Scientist: The target is a bacterial DUF1844 domain-containing protein, with the sequence MDNKPEQKHSILFTQLVMYFHSAAIQQMGKMPNPVTGKIERELDQASMSIDMLDMLKSKCKGNLSGEEDNFLGHVVSELKLNYVDEVNRKDDESSEAPEEDKAESDTKEQPSDNGEETSSN

The starting nanobody, numbered sequentially along its chain, is QVQLVESGGGLVRTGGSLRLSCAASGSISSIFFWKWYRQAPGLQREWIATIRGDGSAYYASSVEGRFTGSRENEETVYLYLNNLEPEDTAVYYCEVFGGPSYTSYWGQGTQVTVSS

Folding the sequences together gives this model.
Amino acid sequence: MDNKPEQKHSILFTQLVMYFHSAAIQQMGKMPNPVTGKIERELDQASMSIDMLDMLKSKCKGNLSGEEDNFLGHVVSELKLNYVDEVNRKDDESSEAPEEDKAESDTKEQPSDNGEETSSN
Amino acid sequence: QVQLVESGGGLVRTGGSLRLSCAASGSISSIFFWKWYRQAPGLQREWIATIRGDGSAYYASSVEGRFTGSRENEETVYLYLNNLEPEDTAVYYCEVFGGPSYTSYWGQGTQVTVSS
């Protein structure tokens, strides 16, 4: 039967999709990097991994089995929802206290004429 | 035909814990994702956890550190809800995505109510 290469390609396709799924999830900080053991959050890289899968969906349109198409579509949709969740994360460790307004605790020092230099953005 | 049954919901006090379960039956041969969602009255359904077929799990930021998902076997997953707060009050739903048709199946949900 000539289906052996097509079966192998379907398995490889699924594995490729899961490779990028795993990369995106790791890059969103939802799983540790298996090499370093650390949570590493790189949202620009996660977005690129998702874009690669979205590109694959577009380039392969009309050439996927129904099962492959459903799988890829499900993965892309899930990753996009996860990405939005991470962008909207309210307890982001990488966020900074407004260090510039620590000078605001010094604003009462402004009997001087420098009041207009307070950084307000 | 695949059927999912969620269970384990109930009324708990703030700071309490619950274990939800999702049991699948029927003809599903490979499960890629077990997913948990919740929906509070008047709000959109919110994704909260995914458990992959290999047993790895990851969570929405709103529940990370408090909720833990695990797979017991090929047909059952759990979601452990810890340090519950009133805003966790919702109907919790399980979704399964897998073969043979690579489609999603949903349960009817289980109510979790967290009192002050």

Colleague: Every structure and outcome here is a computed view of the interface, and none is a laboratory measurement.

Scientist: The first step swaps binder Phe97 to Thr in CDR3, where the ring rests against target Phe71 and His74. How does it compare with the start?

Colleague: It probably underperforms by a wide margin. The model cannot place the variant reliably, so this version of the interface may depend on the ring's contacts.

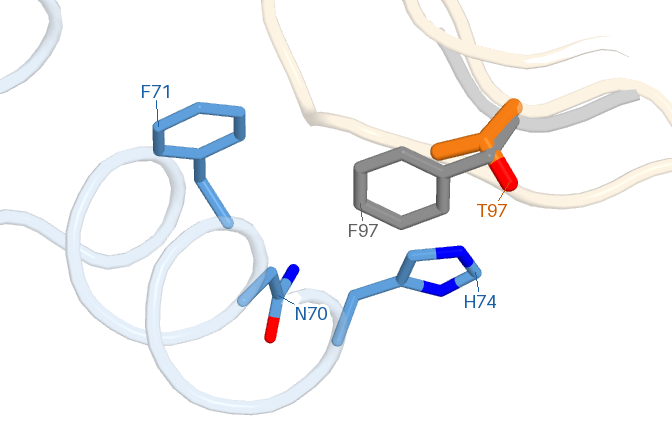
Phe97 to Thr, overlaid on the earlier pose near target Phe71 and His74, with the old side chain gray, the new one orange and target residues blue. Throughout, dashed lines are the polar contacts of just the one model drawn; the description keeps to bonds found in a majority of the models.

Scientist: Binder Arg52, in CDR2, touches target His21 and Met31 and hydrogen-bonds to Ser22. Does Arg52 to Ile weaken binding?

Colleague: Yes, the prediction is much weaker, with no dependable pose. Isoleucine is shorter and has no side-chain donor for Ser22, which may explain it.

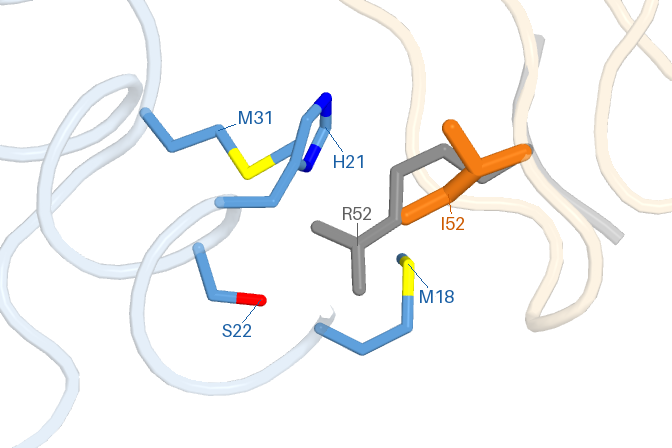
Arg52 to Ile, overlaid on the earlier pose near target His21, Ser22 and Met31.

Scientist: Binder Thr50, also in CDR2, hydrogen-bonds to target Glu78. With Thr50 to Gln, do we lose affinity?

Colleague: Yes, predicted affinity falls sharply, and the placement becomes uncertain. Glutamine can donate a hydrogen bond too, but is probably too long for this spot.

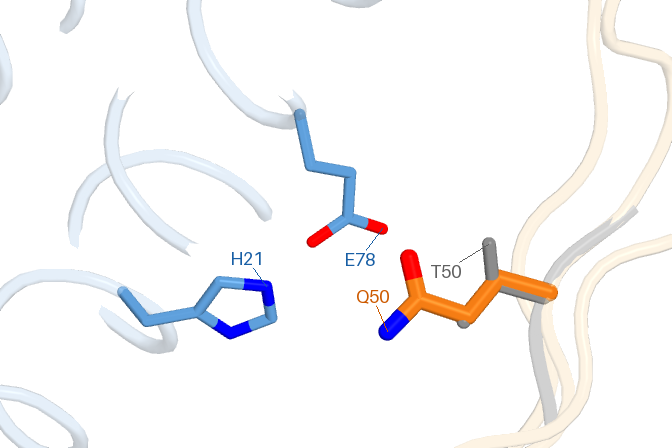
Thr50 to Gln, overlaid on the earlier pose near target His21 and Glu78.

Scientist: Tell me whether Arg52 to Phe affects binding, given arginine's contacts with target His21, Ser22 and Met31.

Colleague: It seems to: modelled binding weakens greatly, and no convincing complex emerges. The ring is flat like arginine's tip, but lacks its hydrogen-bonding groups.

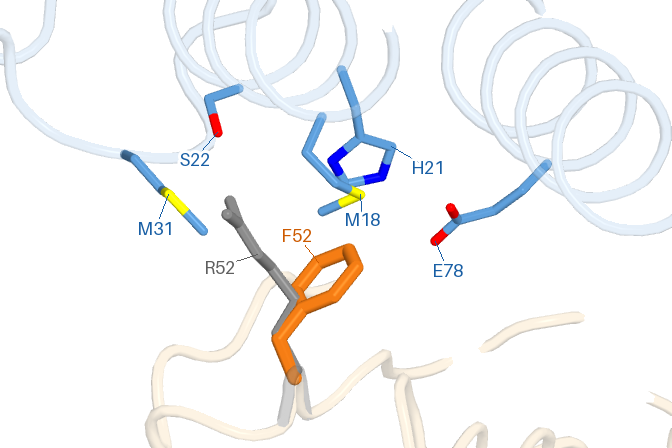
Arg52 to Phe, overlaid on the earlier pose near target His21, Ser22 and Met31.

Scientist: Binder Tyr58, in CDR2, hydrogen-bonds to target His21 and Glu78 and lies against His21, Ile25, Lys30 and Met31. Is the Tyr58 to Ile version a better binder?

Colleague: No, it is predicted to be far poorer, without a settled pose. Losing both hydroxyl and ring probably removes polar anchoring and broad packing at once.

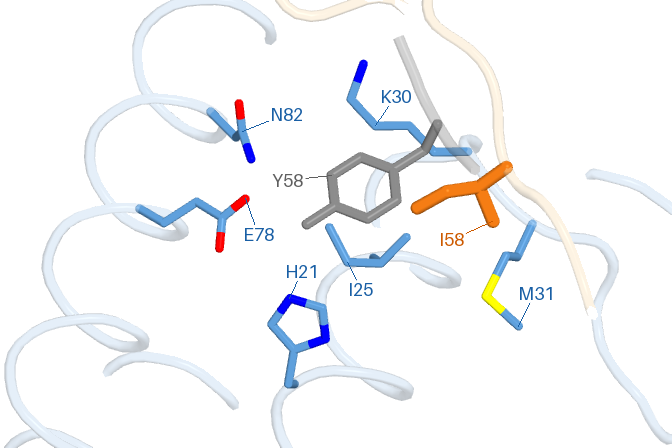
Tyr58 to Ile, with target His21, Ile25, Lys30, Met31 and Glu78.

Scientist: Binder Glu95, at the base of CDR3, only grazes target His74. What's the outcome of Glu95 to Leu?

Colleague: A large predicted reduction, with no trustworthy placement. So faint a contact doesn't explain that, though the glutamate might support the binder's own structure.

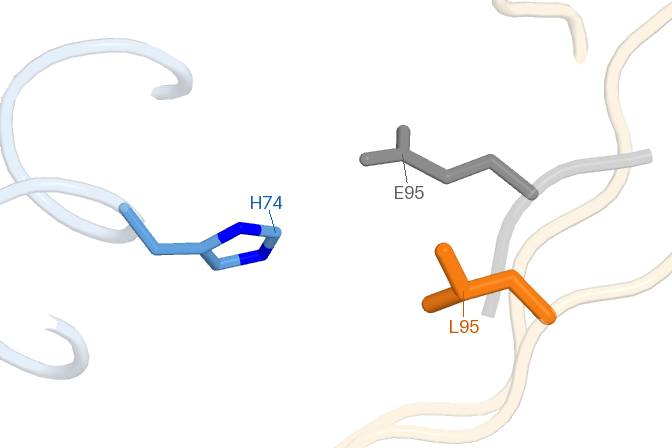
Glu95 to Leu, with target His74.

Scientist: Binder Ser56, in CDR2, touches target Met31. How does Ser56 to Tyr compare with the baseline, still our starting design?

Colleague: It probably outperforms it, and becomes the baseline. Tyr56 lies against target Lys30 and Met31 and hydrogen-bonds to the Lys30 backbone, while binder Tyr58 gives up Met31. The longer side chain seems to grip this target loop more fully.

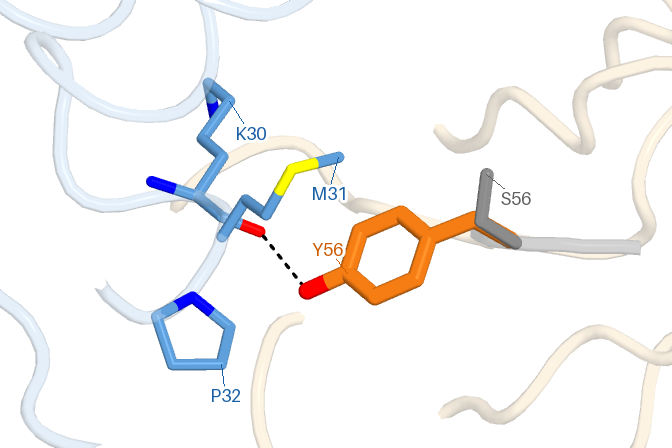
Ser56 to Tyr, with target Lys30, Met31 and Pro32.

Scientist: Binder Phe32, in CDR1, sits against target Thr14 and Phe71. Does Phe32 to Ile make a weaker binder?

Colleague: No, a stronger one in the model, so Ile32 is carried forward. It contacts target Met18 and Phe71. Binder Tyr102 now reaches Thr14, and binder Ser101 gains a backbone hydrogen bond with Asn70. A smaller hydrophobic residue may let CDR3 settle against the helices.

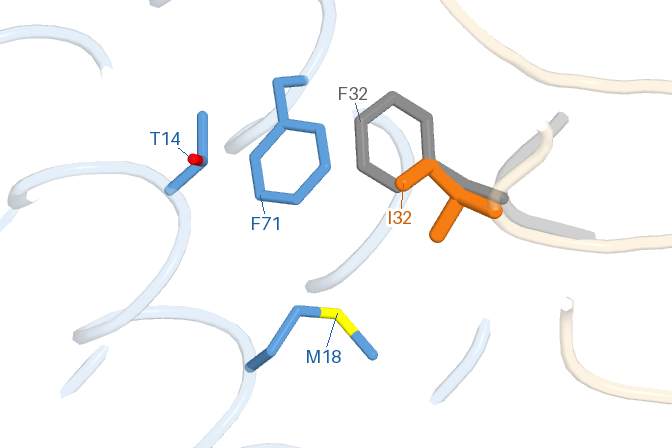
Phe32 to Ile, with target Thr14, Met18 and Phe71.

Scientist: In this baseline, binder Arg52 hydrogen-bonds to target Ser22. If we swap Arg52 to Trp, do we lose affinity?

Colleague: Yes, computed affinity drops steeply, and the pose is unresolved. Tryptophan has a donor, but its rigid bulk probably cannot present it as arginine does.

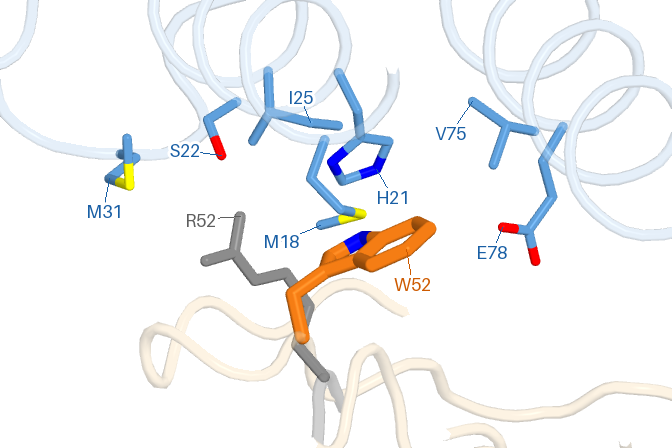
Arg52 to Trp, with target Met18, His21, Ser22 and Met31.

Scientist: Binder Tyr56 now covers target Lys30, Met31 and Pro32 and hydrogen-bonds to the Lys30 backbone. Does the reversion Tyr56 to Ser affect binding?

Colleague: It seems to: predicted binding weakens greatly. Serine only brushes Met31, and although binder Tyr58 regains that residue, binder Ser101 loses its bond with Asn70. This suggests the design with Ile32 relies heavily on tyrosine's hold on the loop.

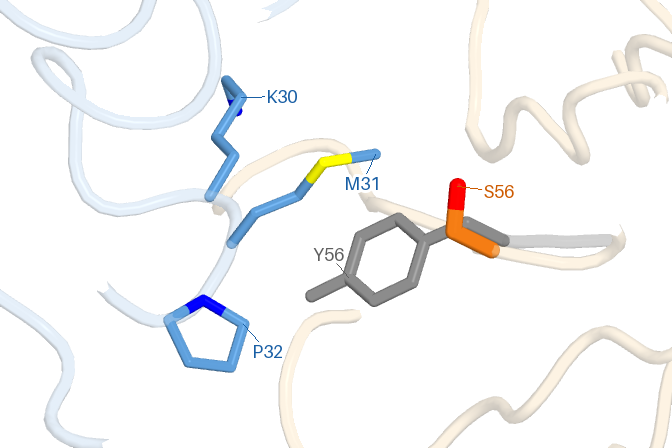
Tyr56 to Ser, with target Lys30, Met31 and Pro32.

Scientist: Take binder Thr50 again, with its hydrogen bond to target Glu78. Does Thr50 to Ser give a better binder?

Colleague: No, they're predicted to be on par, and Thr50 stays. Serine keeps the bond, so a short side chain with a hydroxyl appears sufficient, with or without the methyl.

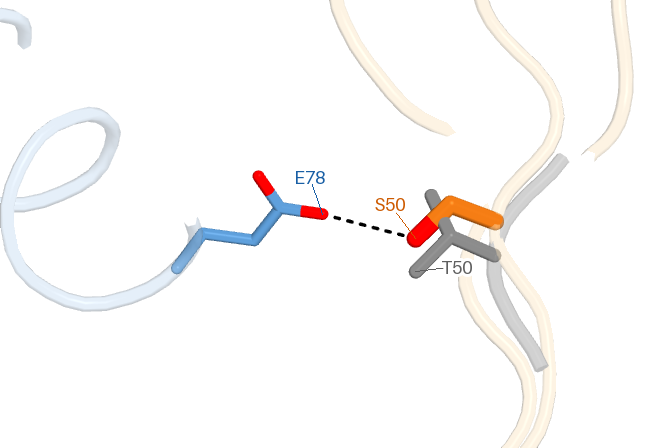
Thr50 to Ser, with target Glu78.

Scientist: What's the outcome of Tyr56 to Arg, replacing the binder residue that holds target Lys30, Met31 and Pro32?

Colleague: A large reduction in modelled binding, with no reliable pose. Length alone seems insufficient: arginine lacks the aromatic ring and may bring positive charge too near Lys30.

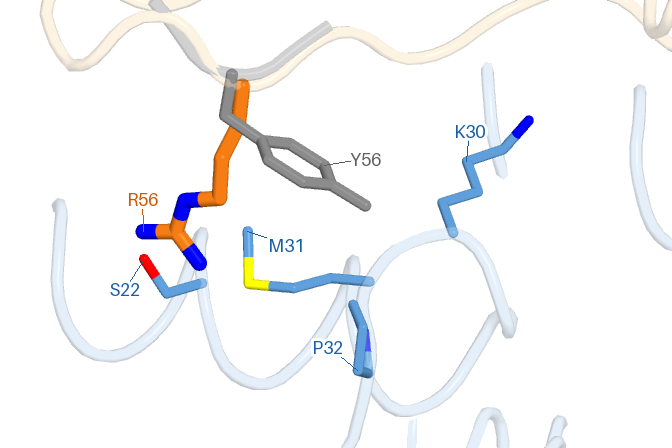
Tyr56 to Arg, overlaid on the earlier pose near target Lys30, Met31 and Pro32.

Scientist: Binder Phe97 still rests against target Phe71 and His74. Evaluate Phe97 to Thr on the baseline carrying Ile32 and Tyr56.

Colleague: This time it probably outperforms the baseline, and we keep it. Thr97 touches only His74. Binder Phe33 and Thr50 gain packing with target Glu78, and framework Trp47 with Asp85. Meanwhile binder Ile32 loses Met18, Phe33 leaves His74, and Lys35 loses its hydrogen bond to His74.

The earlier swaps may let the binder resettle around a smaller side chain, though we can't tell which of them matters. The same swap can have opposite effects in different backgrounds.

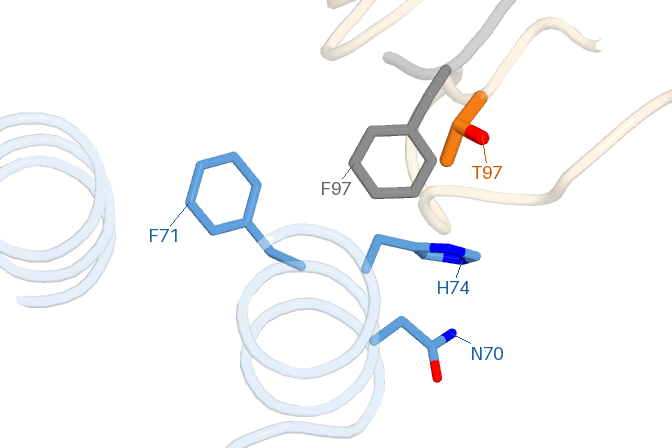
Phe97 to Thr, with target Asn70, Phe71 and His74.

Scientist: Binder Phe33, in CDR1, now contacts target His21, Val75 and Glu78. Does Phe33 to Trp weaken binding?

Colleague: Yes, it is predicted to be weaker. Tryptophan keeps those contacts and adds His74, but binder Thr50 loses its packing against Glu78. The larger ring may disturb the fit nearby, despite touching more.

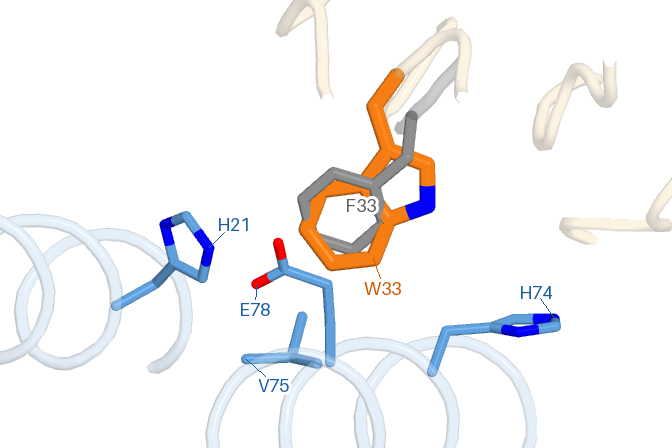
Phe33 to Trp, with target His21, His74, Val75 and Glu78.

Scientist: Binder Arg52 now lies against target Met18 and His21 and hydrogen-bonds to His21 and Ser22. Does Arg52 to Lys cost affinity?

Colleague: Yes, predicted affinity falls a long way. The pose moves, and lysine keeps only a contact with His21, without either hydrogen bond. Positive charge apparently cannot replace arginine's flat group with its several donors.

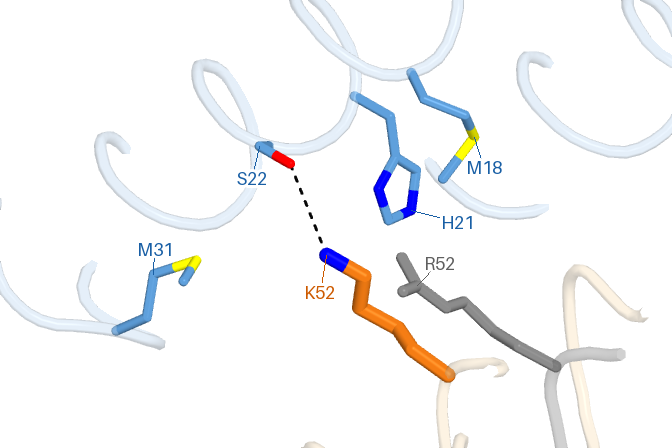
Arg52 to Lys, with target Met18, His21 and Ser22.

Scientist: Tell me whether Arg52 to Ser, at that same site facing target Met18, His21 and Ser22, affects binding.

Colleague: It seems to: modelled binding weakens. The binder shifts, and serine makes no consistent target contact, probably being too short. The contacts don't explain why the loss is smaller than with lysine.

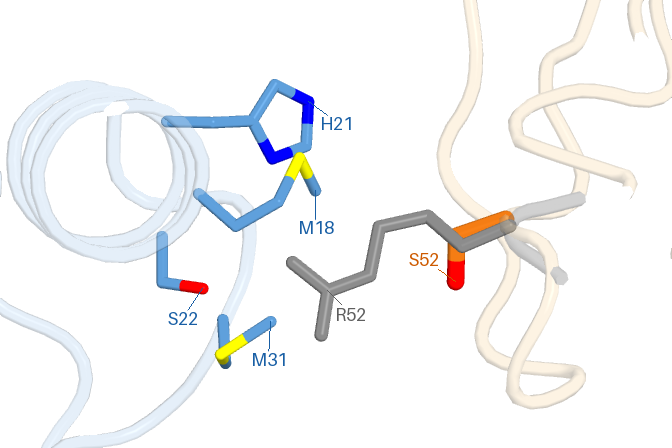
Arg52 to Ser, with target Met18, His21 and Ser22.

Scientist: Binder Phe33 remains against target His21, Val75 and Glu78. Is the Phe33 to Met version a better binder?

Colleague: No, it is predicted to be much poorer. Methionine keeps only Glu78, and binder Glu64 ends up near the like-charged target Glu86. A flexible chain probably fills this site less well than phenylalanine's ring.

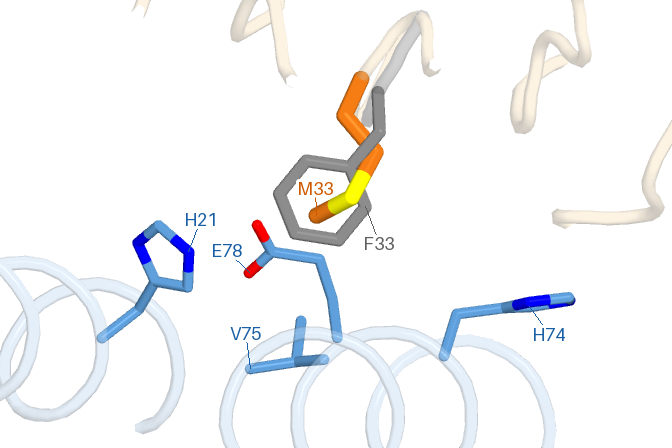
Phe33 to Met, with target His21, His74, Val75 and Glu78.

Scientist: Which design is best overall?

Colleague: The one combining Phe32 to Ile, Ser56 to Tyr and Phe97 to Thr. It is predicted to bind far better than the start, with a confidently modelled interface.

Its sequence is QVQLVESGGGLVRTGGSLRLSCAASGSISSIIFWKWYRQAPGLQREWIATIRGDGYAYYASSVEGRFTGSRENEETVYLYLNNLEPEDTAVYYCEVTGGPSYTSYWGQGTQVTVSS

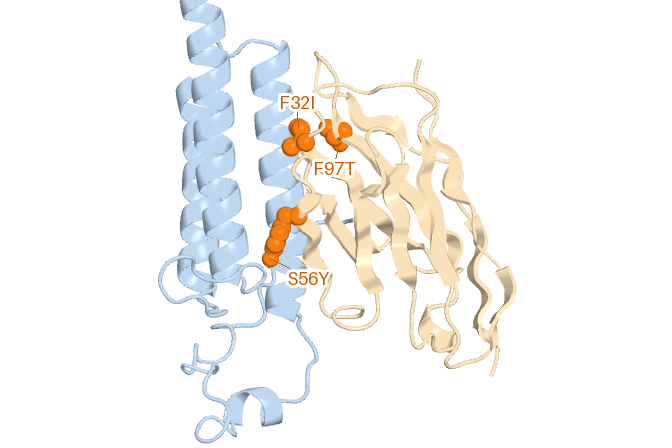
The final complex, with the target pale blue, the binder pale orange and the changed side chains as orange spheres.

Scientist: So what does this target want from a binder?

Colleague: The predictions favor a precise arrangement in CDR2: Arg52 bonding to target His21 and Ser22, Tyr58 linking His21 and Glu78, a small hydroxyl at binder position 50 for Glu78, and Tyr56 holding the Lys30 loop. In CDR1, they favor Phe33 against target His21, Val75 and Glu78, and the compact Ile32 against Phe71. Thr97 beside target His74 is favored only with Ile32 and Tyr56 already present.

Binder Trp47, Ser61 and Glu64 extend the modelled interface toward target Asp85 and Arg89, and Ser101 and Tyr102 toward Asn70 and Phe71, though none of these was varied.

The predictions argue against replacing binder Arg52, even with lysine, lengthening position 50, removing either Tyr56 or Tyr58, putting tryptophan or methionine at 33, or assuming Glu95 is dispensable because it makes so little contact.